Mutating a minibinder against a RelE/ParE family toxin

Our target is a RelE/ParE family toxin from a type II toxin-antitoxin system in Thermoproteota. The site is a broad surface of strands, loops and helices, where aromatic and aliphatic side chains lie among many arginines and lysines.

Here is the target: MNTFNIKVKRRAFRALERLPRDYRLRVLEVLDELSINPIPFREYDLKKLKGYEDTFRIRIGDIRIVYTIDWDARNITVHYVGHRERAY

And here is our first template, a 90-residue minibinder: MTEKEFDEHLAYIDEVAANGSEREYTQAIGTIAAYLIGKGYVNKNEFVDAISKKLSPETREAFYDFFESSDDSDDDDDDDDDDFEDFFDD

This is the structural model for those sequences.
Amino acid sequence: MNTFNIKVKRRAFRALERLPRDYRLRVLEVLDELSINPIPFREYDLKKLKGYEDTFRIRIGDIRIVYTIDWDARNITVHYVGHRERAY
Amino acid sequence: MTEKEFDEHLAYIDEVAANGSEREYTQAIGTIAAYLIGKGYVNKNEFVDAISKKLSPETREAFYDFFESSDDSDDDDDDDDDDFEDFFDD
Repeated sequence: MNTFNIKVKRRAFRALERLPRDYRLRVLEVLDELSINPIPFREYDLKKLKGYEDTFRIRIGDIRIVYTIDWDARNITVHYVGHRERAY
Repeated sequence: MTEKEFDEHLAYIDEVAANGSEREYTQAIGTIAAYLIGKGYVNKNEFVDAISKKLSPETREAFYDFFESSDDSDDDDDDDDDDFEDFFDD
């Protein structure tokens, strides 16, 4: 059992739904990857966010995905999906 | 964290390198590094020094780029700060 459960917060989920189809599919692929590889530093542009515990950001072009890992529970919570210049 | 426990993580990484794909190997490195550094058990320099001989130059550079950003220079564009706290409270 080495997979993580992915939980997408409501605001992030709504933002994901509003993305154009191509971007939405790319984000969903990232989320699938996170369930088996929570730190995909070779696959994506990944940074750890300073000041927040176990929280990371992946950038796909103009889209950012911010998530936190709970290592003990094996849960990943996706807090944000969206463009830098727009908050949704 | 004892040196024995640290060495056990490194041995696991070596086992994955011998028995798994390069993708599995880099996944193990990234996951173990983020866990140990996130818990405060090692810093990035100690981890990189311990595994640097095991990494290809390209993998080591990607790994260091990941950690260099987290150490932060200050280049922030502040693109991460804007809505970040609001989403945590939701």

The structures are all predictions, and every effect on binding is estimated from them rather than measured. Mutations are always in the binder, and each mutant is compared with the template, the best design so far.

We begin with Ile29→Glu and Asp81→Ser. Ile29 rests against the target's Phe41, while Asp81 has no regular partner. The mutant ranks far lower, and its placement on the target is unreliable. A charge beside an aromatic ring may be costly, though the two mutations cannot be separated.

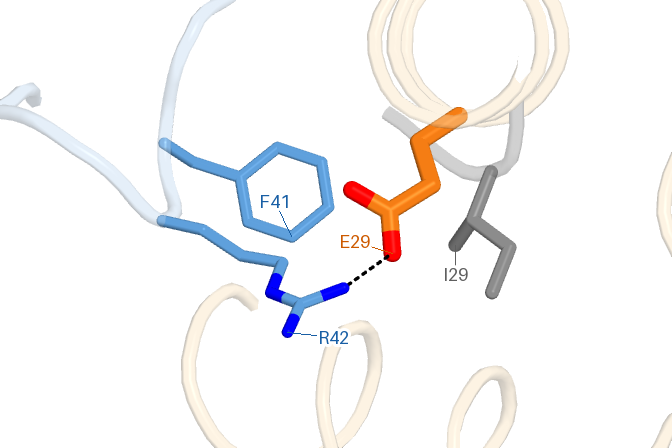
Ile29→Glu near target Phe41 and Arg42, with the old side chain gray, the new one orange and target residues blue. Only one of the repeated predictions is pictured each time, with dashes for its possible hydrogen bonds; the text counts only contacts that most of the models share.

Next come Gln27→Arg and Phe88→Leu. Gln27 touches the target's Asn37. Phe88 lies among target Tyr52, Thr55 and His79, and its backbone hydrogen-bonds to Lys9. Predicted affinity falls sharply. With no trustworthy complex to inspect we can only guess, but an added arginine may suit this basic target badly.

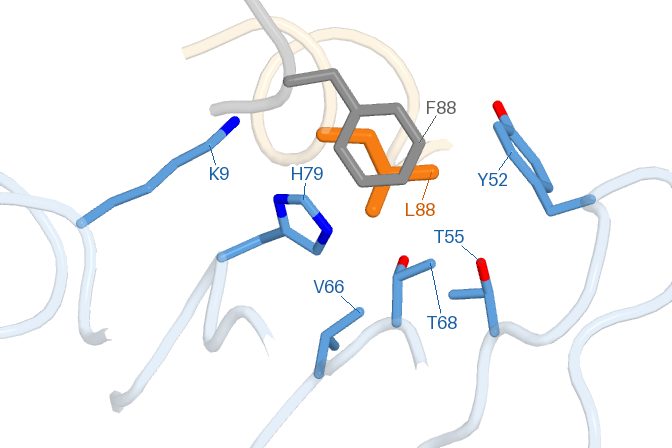
Phe88→Leu with target Lys9, Tyr52, Thr55 and His79.

Now we pair Phe88→Met, in that same pocket, with Lys39→Pro, at a lysine with no consistent contact. This is a much poorer predicted binder, and its docking is uncertain. Proline lacks the backbone hydrogen a helix needs, so it may disrupt helix 2.

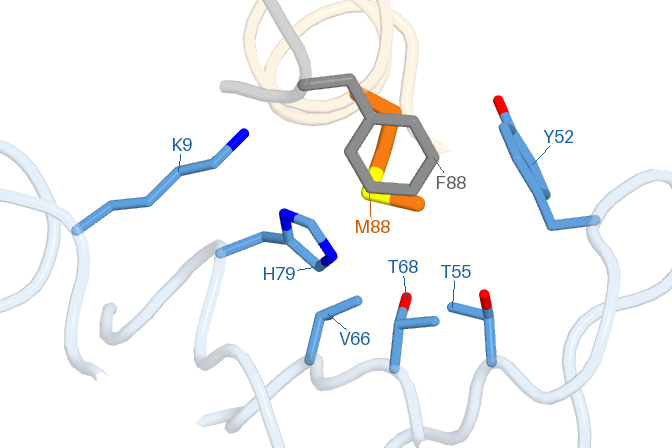
Phe88→Met with target Tyr52, Thr55 and His79.

Take Thr26→Met, Thr31→Tyr and Phe88→His together. Thr26 meets the target's Phe41 and Arg42, Thr31 meets its Trp71, and Phe88 fills the pocket by its Tyr52. The predicted effect is strongly negative, with no dependable arrangement. The larger side chains could crowd helix 2, or histidine could be too polar for the pocket.

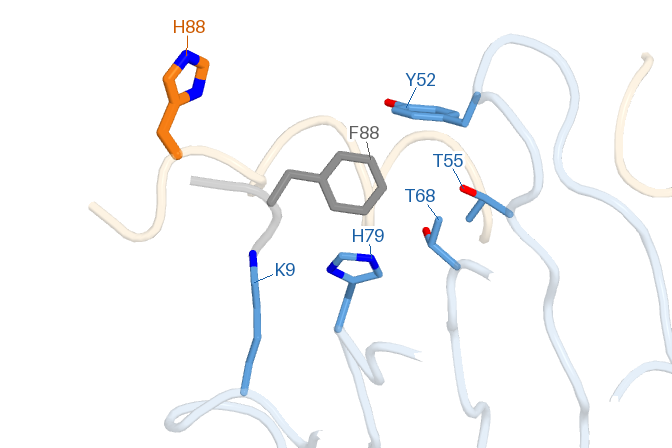
Phe88→His, overlaid on the template's pose, with target Tyr52, Thr55 and His79.

Glu22→Trp and Asp78→Ile replace acids that form salt bridges to the target's Arg42 and Arg84, respectively. The pair is predicted to diminish binding greatly, and the binder finds no clear position. Neither replacement can pair with an arginine's charge, but we cannot tell which matters.

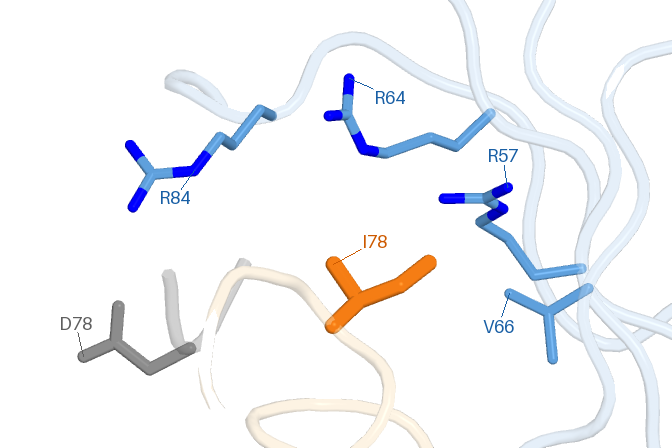
Asp78→Ile, overlaid on the template's pose, with target Arg57, Arg64 and Arg84.

Consider Arg23→Tyr with Ile29→Lys. Arg23 makes salt bridges to the target's Glu33 and Glu43, and Ile29 adjoins its Phe41. This mutant ranks far below the template and yields no credible complex. Position 29 has again received a charge, of the opposite sign, which hints that it needs to be nonpolar.

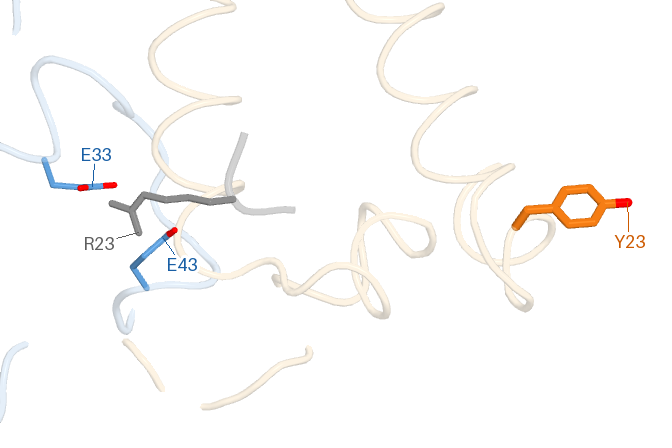
Arg23→Tyr, overlaid on the template's pose, with target Glu33 and Glu43.

We return to Thr26→Met, beside target Phe41 and Arg42, and add Lys39→Gln at the unpartnered lysine. Predicted affinity falls steeply, leaving the geometry in doubt. Both mutants carrying Met26 have fared badly, so space there may be tight, although neither isolates it.

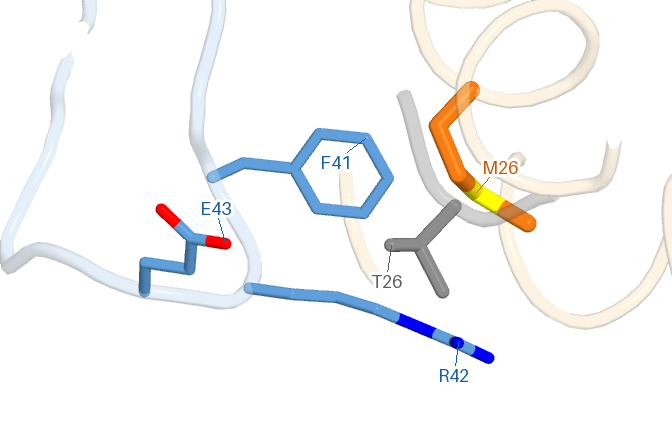
Thr26→Met with target Phe41, Arg42 and Glu43.

Then we have Ala62→Tyr and Asp77→Asn. Ala62 sits against the target's Phe41, and Asp77 only grazes its Arg84. The result is a far poorer predicted binder that cannot be placed with confidence. A tyrosine probably cannot fit where a methyl group meets the ring.

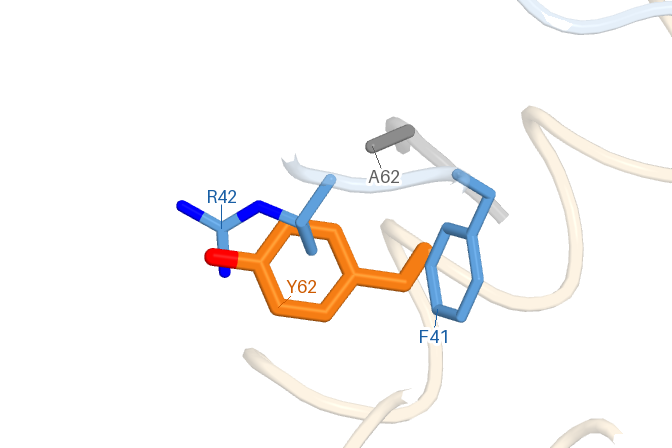
Ala62→Tyr, overlaid on the template's pose, with target Phe41 and Arg42.

Now try Tyr35→Met and Phe84→Tyr. Tyr35 leans on the target's Trp71, and Phe84 on its Leu49 and Val66. The mutant ranks higher, and both mutations enter the template. Met35 keeps the tryptophan contact. Tyr84 keeps its neighbors, adds target Tyr80, and hydrogen-bonds through its backbone to target Tyr52. That fuller engagement may explain the gain, though methionine could contribute.

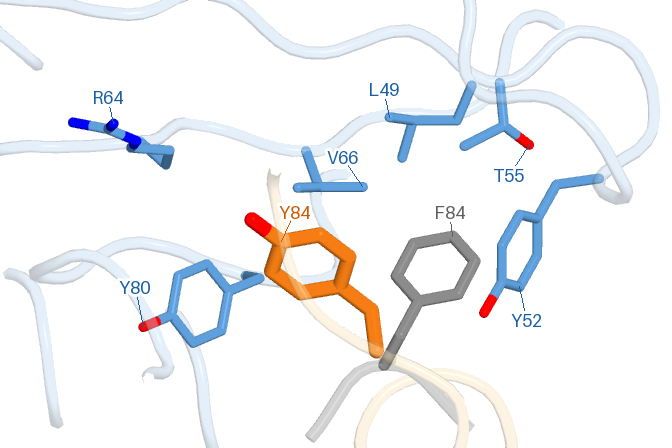
Phe84→Tyr with target Leu49, Tyr52, Val66 and Tyr80.

On this template we make Ala62→Asn, Asp76→Val and Asp81→Ser. Ala62 faces target Phe41, and Asp76 has no fixed partner. Asp81 now touches target Leu49 and forms a salt bridge to Arg57. The predicted effect is severely negative, and no convincing complex emerges. Enlarging position 62 is again a suspect.

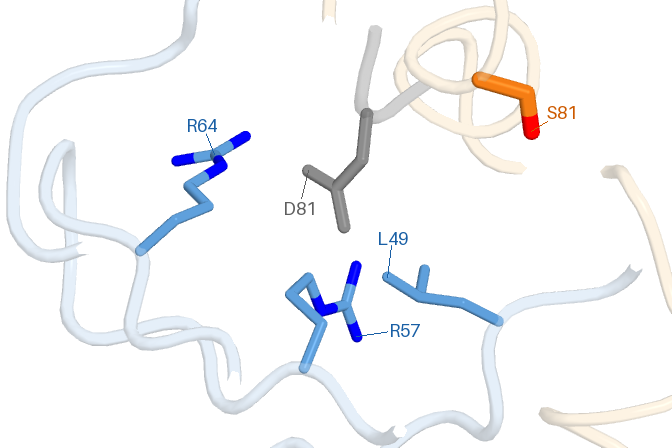
Asp81→Ser, overlaid on the template's pose, with target Leu49, Arg57 and Arg64.

Next, Ile29→Glu comes with Asp75→Glu. Ile29 now just brushes the target's Phe41, and Asp75 holds on to nothing. Predicted affinity falls a long way, and the docking is unresolved. Since the tail mutation is conservative, suspicion rests on Glu29. So light a contact hardly explains the loss; perhaps isoleucine also supports the binder's fold.

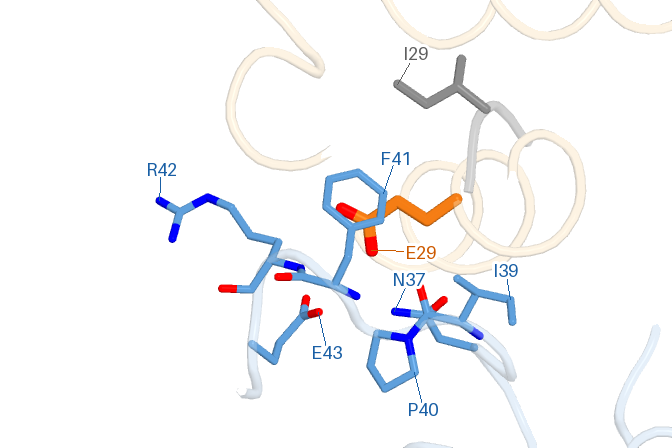
Ile29→Glu with target Ile39, Phe41 and Arg42.

Here we combine Tyr25→Leu, Thr31→Gln and Phe88→Leu. Tyr25 makes no lasting contact, and Thr31 touches target Trp71. Phe88 meets target Tyr52, Thr55, Val66 and His79, with its backbone bond to Lys9. This is a better predicted binder, and all three mutations are carried forward.

Leu25 remains out of contact, while Gln31 reaches target Pro38 as well as Trp71. Leu88 gives up Val66 and Lys9 but keeps the rest, and the binder's Phe87 gains target Glu85. Glutamine's reach may help. Leucine is evidently acceptable at 88 here, so its earlier showing may reflect Arg27 or the older template.

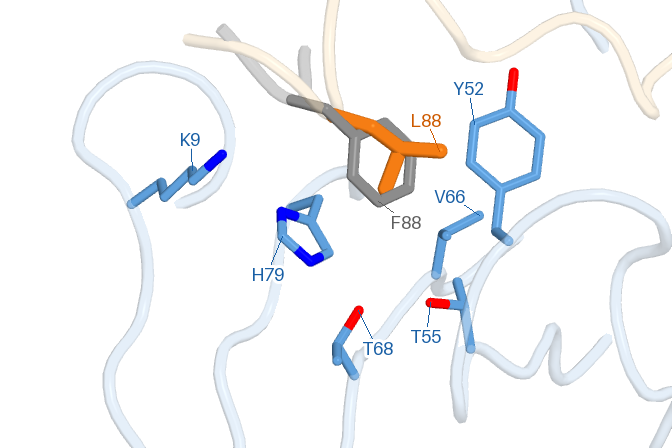
Phe88→Leu with target Tyr52, Thr55, Val66 and His79.

What about Ile37→Val and Asp78→Val? Ile37 lies against the target's Lys48, and Asp78 now only skims its Lys47. Predicted affinity is essentially unchanged, so the template stays. Val37 preserves the lysine contact, and Val78 has no stable partner. Apparently the aspartate contributes little in this template.

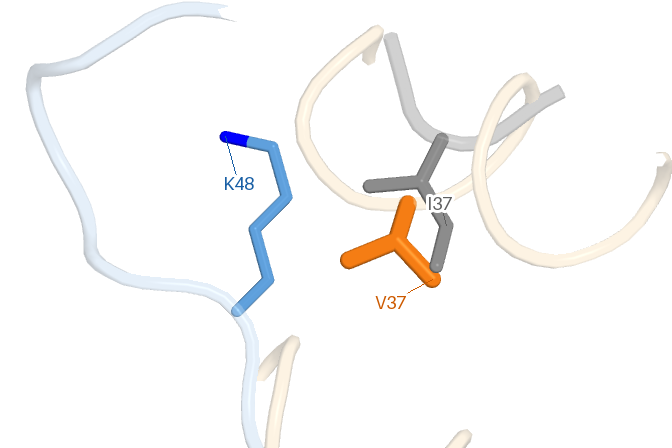
Ile37→Val with target Lys48.

We move to Arg23→Asn and Ser70→Tyr. Arg23 bridges to target Glu33 and Glu43, and Ser70 hydrogen-bonds to the backbone of target Lys48. Together they are predicted to boost binding, and both join the template.

Asn23 hydrogen-bonds to target Arg42, and Tyr70 lies against Lys48. The binder's Lys39 gains a salt bridge to target Asp72, and its Thr26 and Phe66 pick up Arg42 and Lys47, respectively. Meanwhile binder Ala34, Ile37 and Thr59 lose their links to target Phe56, Lys48 and Arg42, in that order. The helices seem to resettle, so the benefit may belong to the whole arrangement.

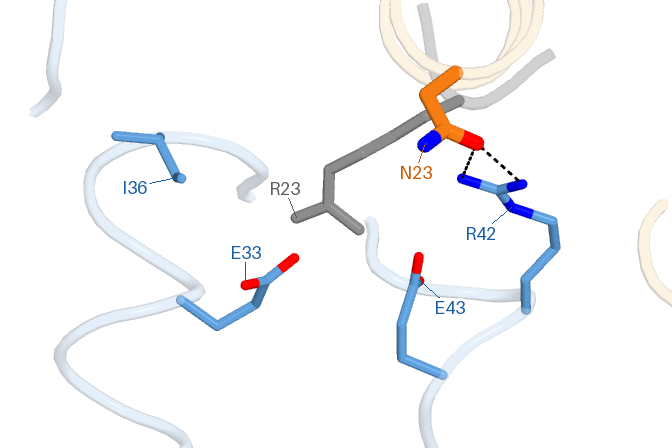
Arg23→Asn with target Glu33, Arg42 and Glu43.

Now for Thr26→Ser and Ala62→Leu. Both original residues touch the target's Phe41, and Thr26 also meets its Arg42. The mutant ranks much lower, without a reliable binding mode. One side chain shrinks and the other grows, and either could spoil a close fit around the ring.

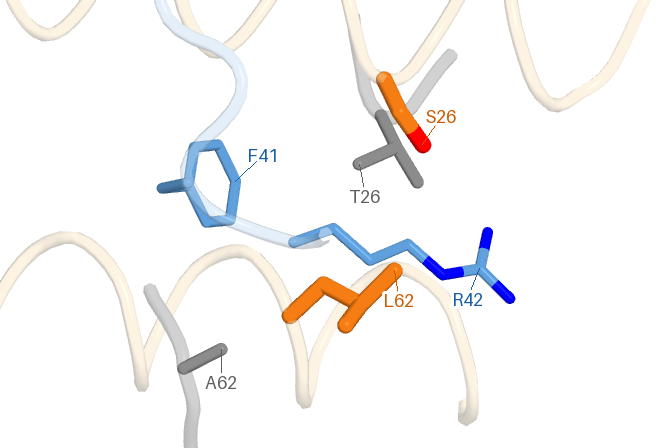
Thr26→Ser and Ala62→Leu with target Phe41 and Arg42.

Asn23→Arg and Leu88→Phe restore starting residues, and we add Phe63→Leu. Asn23 bonds to target Arg42, Phe63 touches target Phe41, and Leu88 sits among target Tyr52, Thr55 and His79. Predicted affinity falls heavily.

Yet Arg23 and Phe88 recover their former contacts, and Leu63 still touches Phe41. Binder Thr59 and Ala62 engage target Arg42, and binder Asp80 takes over target Arg57 from Asp81. The binder also loses Lys39's bridge to Asp72 and Phe66's contact with Lys47. These exchanges do not readily explain so large a drop; leucine may cover Phe41 less well.

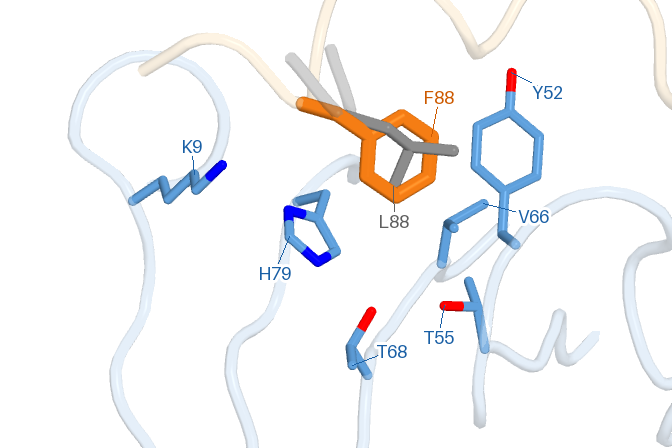
Leu88→Phe with target Lys9, Tyr52, Val66 and His79.

Take Asp81→Ser with Asp83→Arg. Asp81 forms salt bridges to the target's Arg57 and Arg64, while Asp83 makes glancing contact with its Glu85. The predicted effect is positive, and we keep both.

Ser81 hydrogen-bonds to the backbone of target Lys50 and touches Tyr52. Arg83 lies along target Arg84 and bonds to its backbone, despite their like charges. The binder's Asp78 now bridges to target Arg59 and Arg64 and touches Arg84. The tail may be finding a better register, and the earlier Ser81 mutants may have suffered from their accompanying mutations.

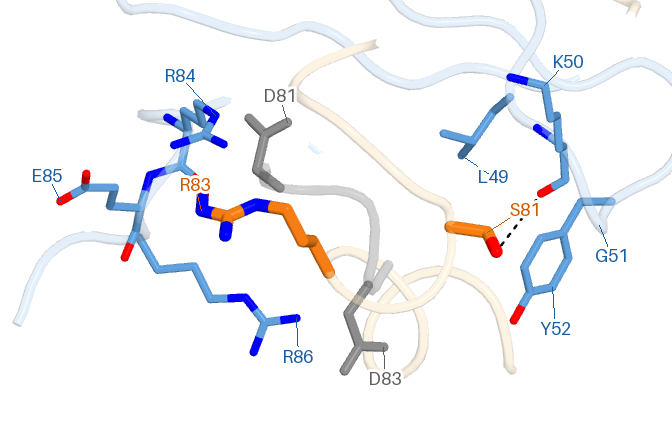
Asp81→Ser and Asp83→Arg, with the old binder overlaid on the new pose, near target Lys50, Tyr52, Arg84 and Glu85.

That mutant is our best design, ranking far above the start with a confidently predicted interface. It carries Arg23→Asn, Tyr25→Leu, Thr31→Gln, Tyr35→Met, Ser70→Tyr, Asp81→Ser, Asp83→Arg, Phe84→Tyr and Phe88→Leu.

Its sequence is: MTEKEFDEHLAYIDEVAANGSENELTQAIGQIAAMLIGKGYVNKNEFVDAISKKLSPETREAFYDFFESYDDSDDDDDDDSDRYEDFLDD

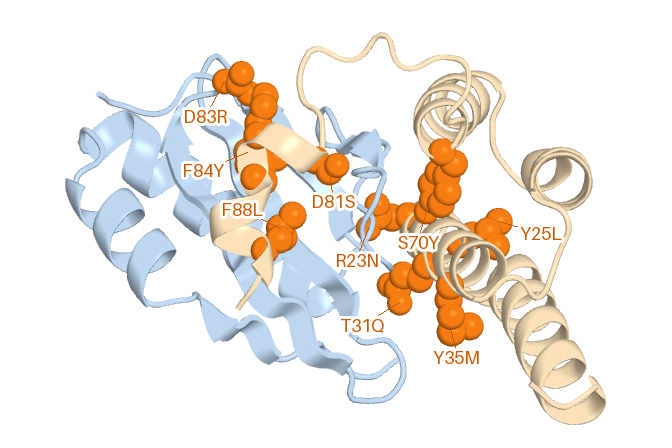
The final complex, with the target pale blue, the binder pale orange and the mutated side chains as orange spheres.

So what does this target want? The predictions favor a snug enclosure of its Phe41 by binder Thr26, Thr59, a small Ala62, and aromatic Phe63 and Phe66. They favor Gln31, Ala34 and Met35 against its Trp71, with Lys39 paired to its Asp72. A neutral polar Asn23 suits target Arg42, and an aromatic Tyr70 suits target Lys48.

In the tail, they favor acids at 78 and 79 facing the target's arginine cluster, and Ser81 and Arg83 bonding to its backbone. Binder Tyr84, Phe87 and Leu88 then supply aromatic and aliphatic cover for the patch around target Leu49, Tyr52, Val66 and Tyr80.

They disfavor mutants with a charge at 29, a larger residue at 62, methionine or serine at 26, or proline in helix 2. Since mutations always came in groups, these preferences remain inferences from predicted complexes.